# Editing a minibinder against a beta/gamma crystallin domain protein

The target was the beta/gamma crystallin 'Greek key' domain-containing protein from Hypericibacter adhaerens.

Target sequence: MTGSAAAGAGYCEIKVYADPGLSGPSATFWASASNLDELAYAPTGTEPTLSGISQKISSIEIVSGEWQICMMPRFIQCGGFLEPGQAFPNFTKEEWRYPIGSIQLITCNAATKAQPGKAPDGGKCAAPGTNALPLKDAGILQKLKSGECEP

Starting binder: NITKKEFVKRLKKLLEKFEKAFDEGNSEEYVDKFKKEAQKLLEEVEKEGDKKDEDLKFLAILAKGLLEAVENLDDKEVKENIKWALKVIDQFE

This is the structural model for those sequences.
């Protein structure tokens, strides 16, 4: 995945949160995510379980780049453009009443306040372009416990 | 008049048959049938649906999205959308 998105121009970032107010379990994306149904928030200290992201987003923050939220996987039925600096503490109650199946990065360049440099490393075993974990990897919890993966 | 319960029942049945057609290697034969029946559902909602029912509006958007997926995505991606749609509509039962 490196070199296919935002190479040489910096990177763009959107954050999604399970709870309102930009709080609770969260995931960060530096590239489009074509199917959120395959992704999970990393376990927290209180419960070592994987939580699916697709139907558990309450708030979002657009750090840089222009993005679209799409109701269905593979960027079907997308909303309007989300701009850098926007934050929506009650996104799925007040702005977007539909499930979220995919997230699309639209523009990532200097005019969209893209951060300089290479996209952050999402951690060992994270899905490409994000720090979210693959929800359907049967061994991911055991790998986290053994140190083979990082949250 | 079509209700959200009737819409869910009919759409779920269509999607389950479509998913089964994928499993049996017959998805190409079912595409036209799915498009025809989904378009019929959308026309019924347009003509007879309660315009104030937000769930029915959502279900119509979902059906439109599935038609778009069938037209534009490959078989693997269509199957992903069918599975996702089935999970979503279970919330309305």
């Amino acid at each position: 995945m490196t070199g296919s998105a935002a190479a040489g121009a910096g990177y763009c970032e959107i954050k999604v949160y399970a709870d309102p107010g930009l709080s609770g379990p969260s995931a960060t994306f530096w590239a489009s995510a074509s199917n959120l149904d395959e992704l999970a928030y990393a376990p927290t200290g209180t419960e070592p379980t994987l939580s699916g992201i697709s139907q558990k987003i309450s708030s979002i923050e657009i750090v840089s780049g222009e993005w679209q939220i799409c109701m269905m996987p593979r960027f079907i039925q997308c909303g309007g453009f989300l701009e850098p600096g926007q934050a929506f503490p009650n996104f799925t109650k007040e702005e977007w009443r539909y499930p979220i199946g995919s997230i699309q990065l639209i523009t990532c360049n200097a005019a969209t306040k893209a951060q300089p440099g290479k996209a952050p490393d999402g951690g060992k075993c994270a899905a490409p372009g994000t720090n979210a974990l693959p929800l359907k990897d049967a061994g991911i919890l055991q790998k986290l416990k053994s140190g083979e993966c990082e949250p | 008049n079509i209700t959200k319960k009737e819409f869910v029942k009919r759409l779920k049945k269509l999607l389950e048959k479509f998913e089964k057609a994928f499993d049996e290697g017959n998805s190409e034969e079912y595409v036209d049938k799915f498009k025809k029946e989904a378009q019929k559902l959308l026309e019924e909602v347009e003509k007879e649906g309660d315009k104030k029912d937000e769930d029915l509006k959502f279900l119509a958007i979902l059906a439109k999205g599935l038609l778009e997926a069938v037209e534009n995505l490959d078989d693997k991606e269509v199957k992903e959308n069918i599975k996702w749609a089935l999970k979503v509509i279970d919330q309305f039962e």

All structures and binding outcomes described here were computed, not measured.

## Step 1: L66->E and L73->K

This variant was predicted to bind the target far worse than the starting design. Binder L66, in helix 3, had packed against target M72, which glutamate only grazed. Binder L73, in the following loop, had lain against target R74 and I76, and lysine kept only I76. Both edits put charge where leucine had offered a nonpolar surface, so either could have been costly.

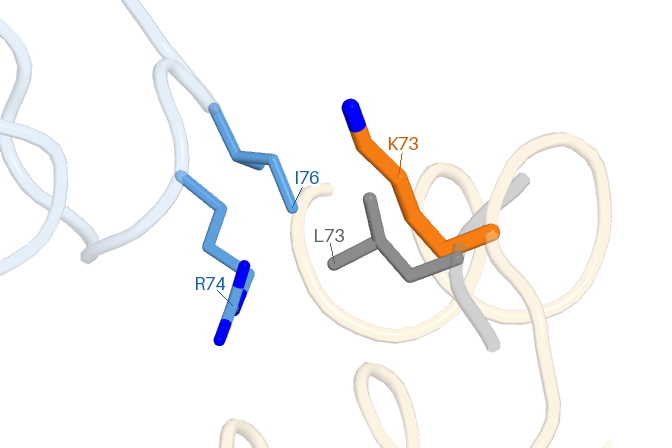
L73->K near target R74 and I76, with the old side chain gray, the new one orange and target residues blue. Dashes in these pictures mark polar contacts in a single prediction; only those that persist from model to model count as bonds in the text.

## Step 2: L62->F and L73->Y

Predicted engagement with the target fell sharply. Binder L62, in helix 3, had rested on target M71 and M72, and binder L73 on target R74 and I76. The variant could not be placed reliably, leaving no new contacts to interpret. The rings may have been too bulky.

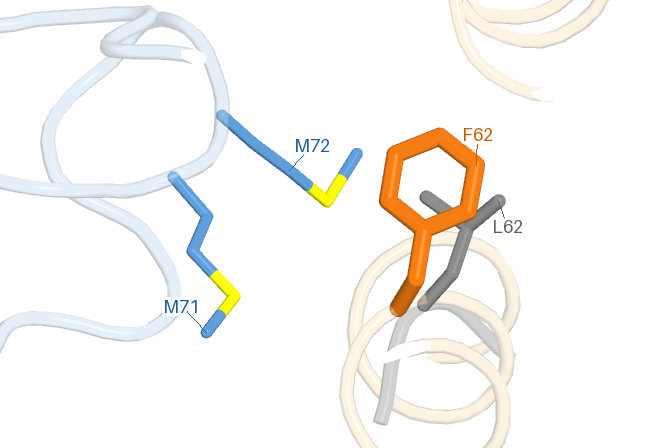
L62->F beside target M71 and M72.

## Step 3: G65->W and E68->V

These helix 3 edits likely made a much poorer binder than the best design so far. Tryptophan covered target M71, M72, I76 and Q77, where glycine had made little contact. However, valine lost glutamate's packing on target I76, and binder I61 left target M71. Filling a space need not help if neighboring contacts suffer.

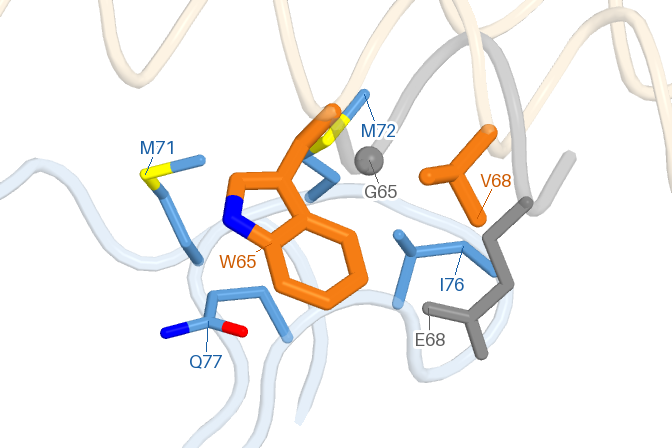
G65->W and E68->V with target M71, M72, I76 and Q77.

## Step 4: K87->M

The variant was expected to bind about equally well. In helix 4, methionine replaced lysine's salt bridge to target D37 with packing against the same residue, while contacts around target Y98 rearranged. The charge pair appeared dispensable, and the starting design was kept.

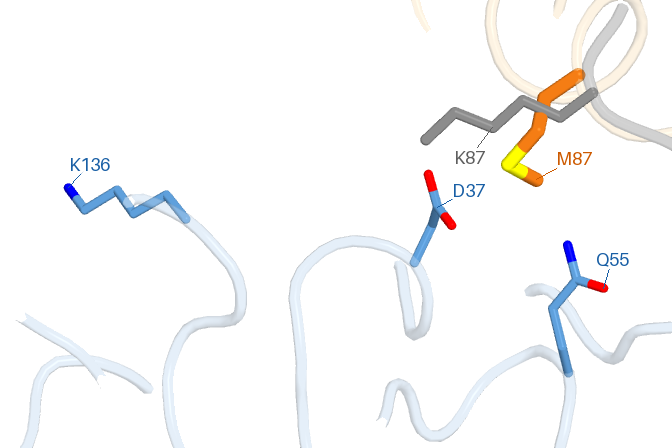
K87->M with target D37, Q55 and K136.

## Step 5: L73->T

Modelled engagement weakened greatly. Threonine held no consistent target contact, whereas leucine had packed on target R74 and I76. New contacts from binder E80 to target N35 and P73 did not compensate. This single edit suggested that the loop needed leucine's nonpolar reach.

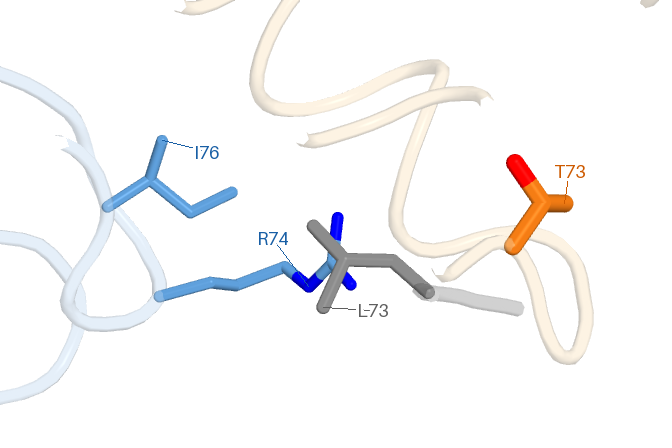
L73->T beside target R74 and I76.

## Step 6: L66->K and K87->I

The pair was predicted to make a far poorer binder. The leucine on target M72 and the salt bridge to target D37 were both removed, and no dependable binding arrangement emerged. Since step 4 had tolerated losing that bridge, the charge at binder position 66 was a plausible cause, although isoleucine was not tested alone.

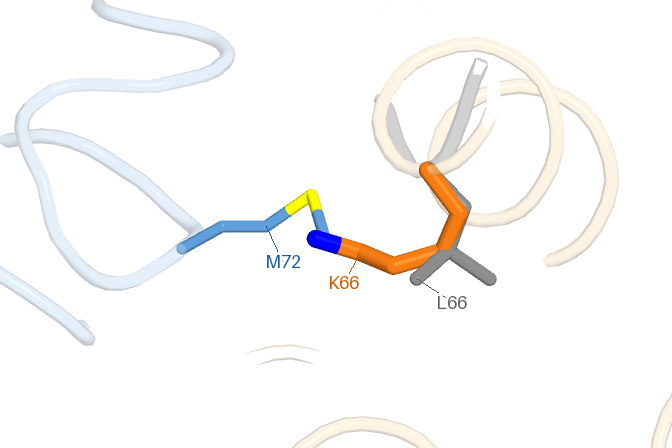
L66->K near target M72, with the variant overlaid on the earlier design's pose.

## Step 7: F58->Y and L62->Y

This variant was predicted to bind far worse. In helix 3, binder F58 had packed on target M71, Y98 and P99, and binder L62 on the target's M71 and M72. The new complex was too uncertain to show what either tyrosine did.

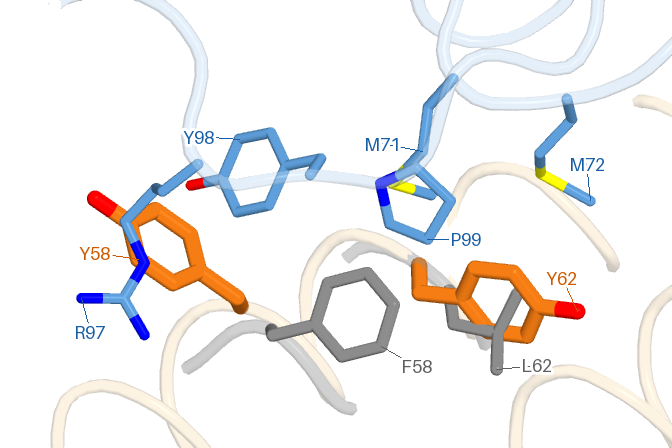
F58->Y and L62->Y, overlaid on the earlier design's pose, with target M71, M72, R97, Y98 and P99.

## Step 8: F58->Y

Predicted engagement strengthened, and this became the best design so far. The ring kept target M71 and Y98 and exchanged P99 for W96. Binder E54, through a backbone hydrogen bond, and binder D55 both engaged target Y98, while binder E68 gained a hydrogen bond to target Q77.

Tyrosine preserves an aromatic face while adding a polar tip, which may have favored this seating. The result also pointed to L62->Y as the problem in step 7.

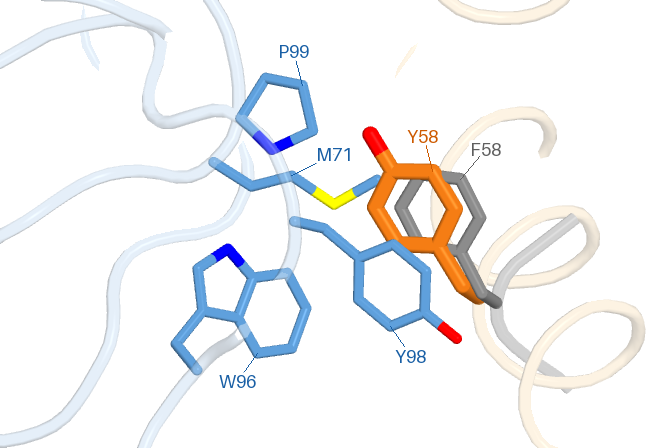
F58->Y among target M71, W96, Y98 and P99.

## Step 9: W84->F and Q91->M

These helix 4 edits were predicted to give a better binder, and both were carried forward alongside Y58. Phenylalanine retained tryptophan's contacts with target D37, M72, P73, P99 and G101, and added M71 and I100. Methionine gave up glutamine's hydrogen bond to target Q55 and packed on target P99.

The smaller ring may have settled more closely, and methionine suited proline's nonpolar surface. Their separate contributions remained unknown.

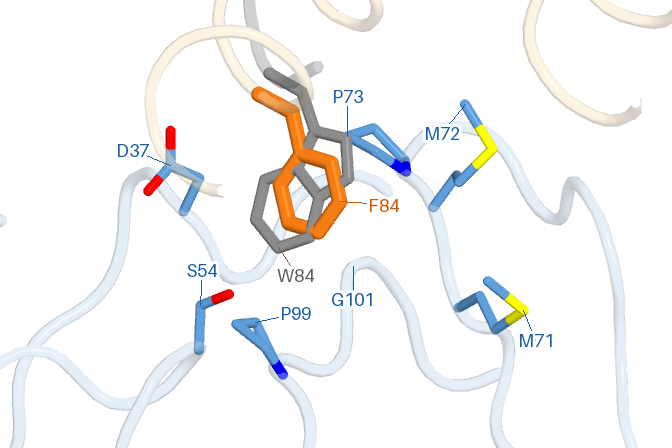
W84->F with target D37, S54, M71, M72, P73, P99 and G101.

## Step 10: I61->L and L62->M

The variant was expected to bind about as well as the step 9 design, which was retained. In helix 3, binder L61 kept target M71 but lost target Q77, and binder M62 took over leucine's packing on target M72. Nonpolar side chains of similar size seemed acceptable here.

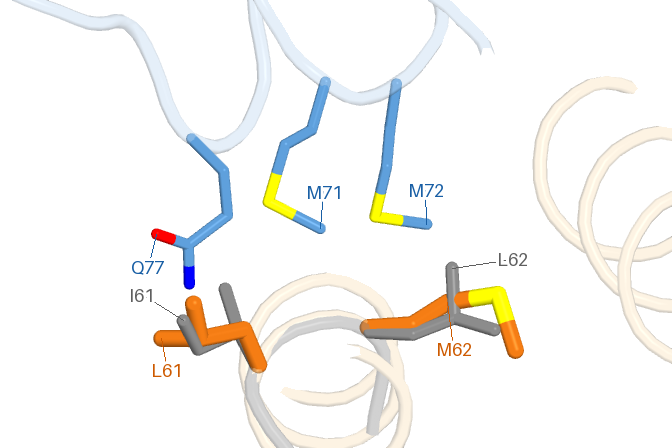
I61->L and L62->M beside target M71, M72 and Q77.

## Step 11: E54->L and L66->Y

Computed engagement faded. Binder position 54, in helix 3, kept its backbone hydrogen bond to target Y98. Tyrosine at binder position 66 scarcely reached target M72, where leucine had packed. That loss was the more visible explanation, though neither edit was isolated.

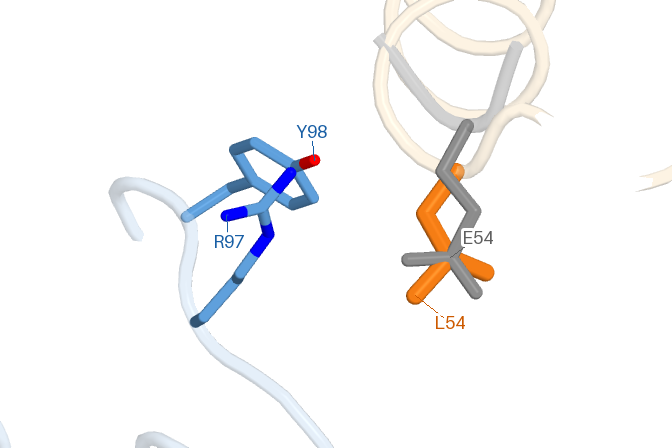
E54->L near target R97 and Y98.

## Step 12: K64->E

This binder was likely on par with the best design so far and was not adopted. Lysine and glutamate at this helix 3 position both only brushed target Q77, which may explain the tolerance for reversed charge. Binder E68 lost its hydrogen bond to target Q77 without apparent cost.

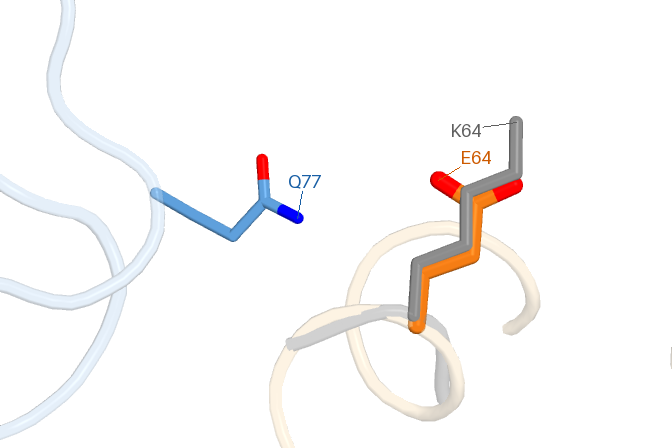
K64->E near target Q77.

## Step 13: E80->L

The variant was predicted to bind worse. Binder E80, in helix 4, had formed a salt bridge with target R74 while sitting near the like charge of target E38. Leucine removed both interactions and only skimmed target N35 and E38. The attraction apparently mattered more than the repulsion.

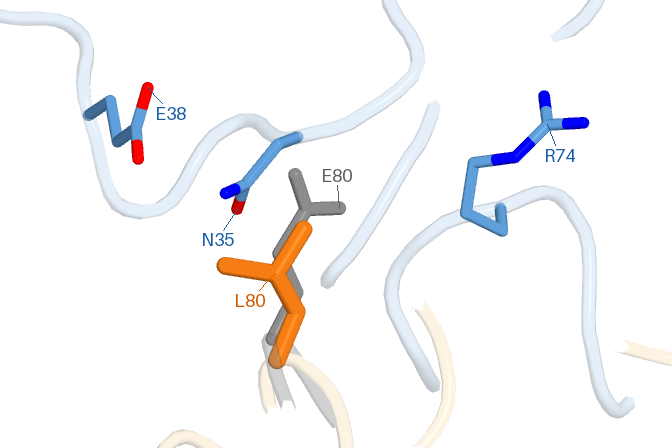
E80->L with target N35, E38 and R74.

## Step 14: E80->F

Predicted engagement dropped steeply. Phenylalanine packed on target R74 but could not reproduce the salt bridge, and binder N81 lost its packing on target P73. The ring may have disturbed its neighbor as well as removing a useful charge.

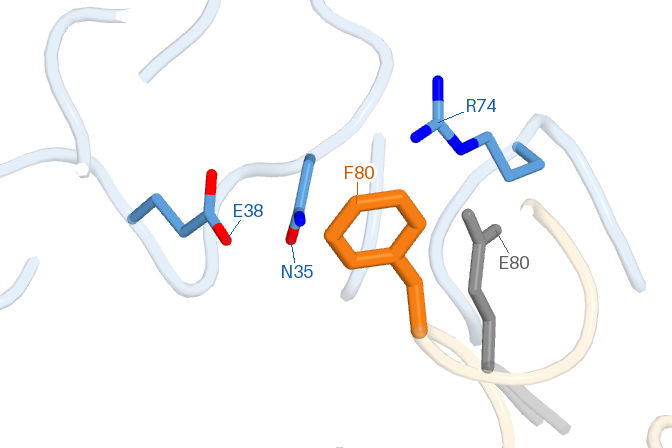
E80->F with target N35, E38 and R74.

## Step 15: E77->Q and E80->Y

The predicted result was a much poorer binder. Both helix 4 glutamates had formed salt bridges with target R74. The new glutamine still packed against that arginine, while tyrosine made only glancing contact with target N35 and E38. Losing both charge pairs plausibly explained the decline.

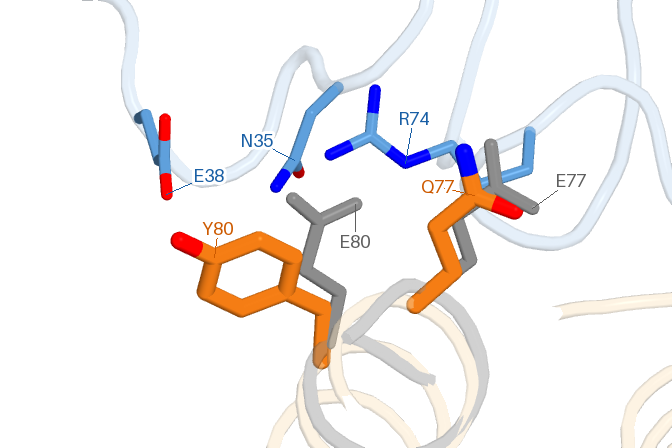
E77->Q and E80->Y with target N35, E38 and R74.

## Step 16: K76->Q and E80->Y

This variant was expected to bind far worse. Glutamine removed the positive charge that binder K76, in helix 4, had held near target R74, and made no lasting contact itself. Tyrosine again sacrificed the salt bridge, only grazing target N35, E38 and P73. Any relief from repulsion seemed too small to offset that loss.

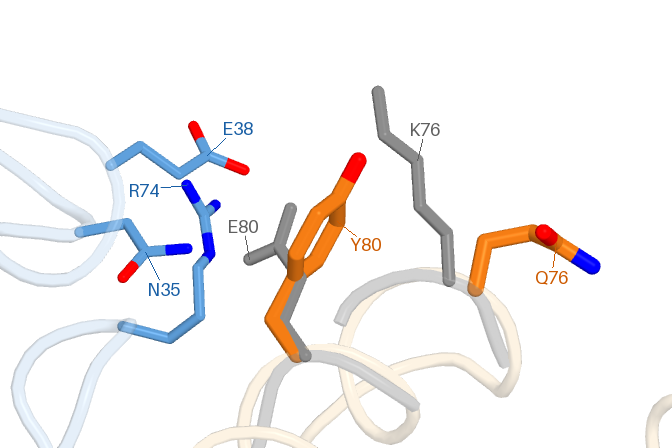
K76->Q and E80->Y with target N35, E38 and R74.

## Step 17: L73->K and N81->Q

Modelled engagement weakened. In helix 4, glutamine preserved asparagine's packing on target M72 and P73 and its hydrogen bond to the P73 backbone. Lysine lost leucine's contacts with target R74 and I76, making the loop edit the likelier cause, consistent with step 5.

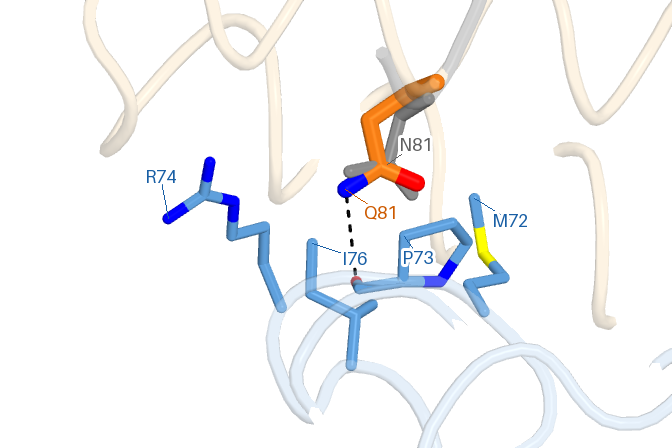
N81->Q with target M72, P73, R74 and I76.

## Step 18: E54->P and Y58->F

These edits were predicted to produce a poorer binder. Proline, which constrains the backbone, lost the hydrogen bond to target Y98 and only brushed target R97. Phenylalanine shifted from target W96 back to P99, and binder D55 lost a hydrogen bond to target Y98. The contacts gained in step 8 were undone, and either edit could have contributed.

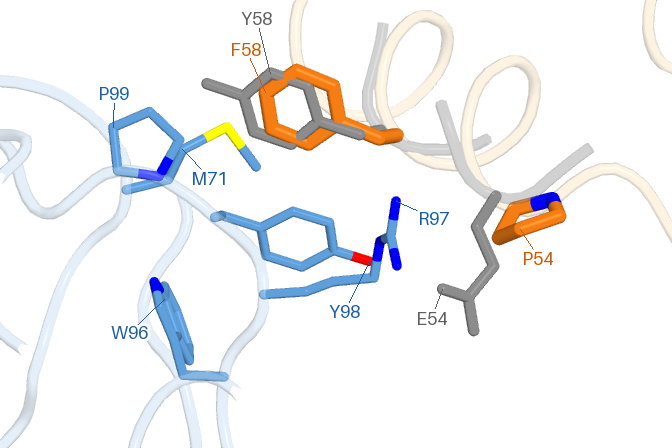
E54->P and Y58->F with target M71, W96, R97, Y98 and P99.

## The final design

The best design overall came from step 9. It carried F58->Y, W84->F and Q91->M and was predicted to bind better than the start, with a confidently modelled interface.

Final binder: NITKKEFVKRLKKLLEKFEKAFDEGNSEEYVDKFKKEAQKLLEEVEKEGDKKDEDLKYLAILAKGLLEAVENLDDKEVKENIKFALKVIDMFE

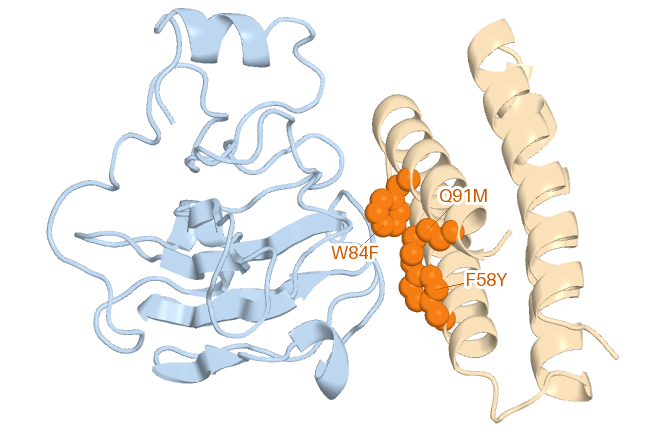
The whole final complex, with the target pale blue, the binder pale orange and side chains differing from the start as orange spheres.

## What the target wanted

The predictions favored close, mostly nonpolar packing around target M71, M72, P73 and P99. Binder F84 and M91 served this surface well as a pair, and medium-sized nonpolar side chains suited binder positions 61, 62 and 66. Tyrosine was favored at binder position 58, against target W96 and Y98, with binder E54 and D55 hydrogen bonding to that same Y98.

Around target R74, the predictions favored binder L73 for packing and glutamate at binder position 80 for a salt bridge, accompanied by another from binder E77. Binder N81 supplied a hydrogen bond to the backbone of target P73. Binder positions 64 and 87 tolerated the changes tested alone.

The clearest things to avoid were shortening binder L73 to threonine and replacing binder E80 with an uncharged, hydrophobic side chain. Rings at binder positions 62, 65, 66 or 73, charges at 66 or 73, and proline at 54 also accompanied weaker predicted binding, though only in combination with other edits.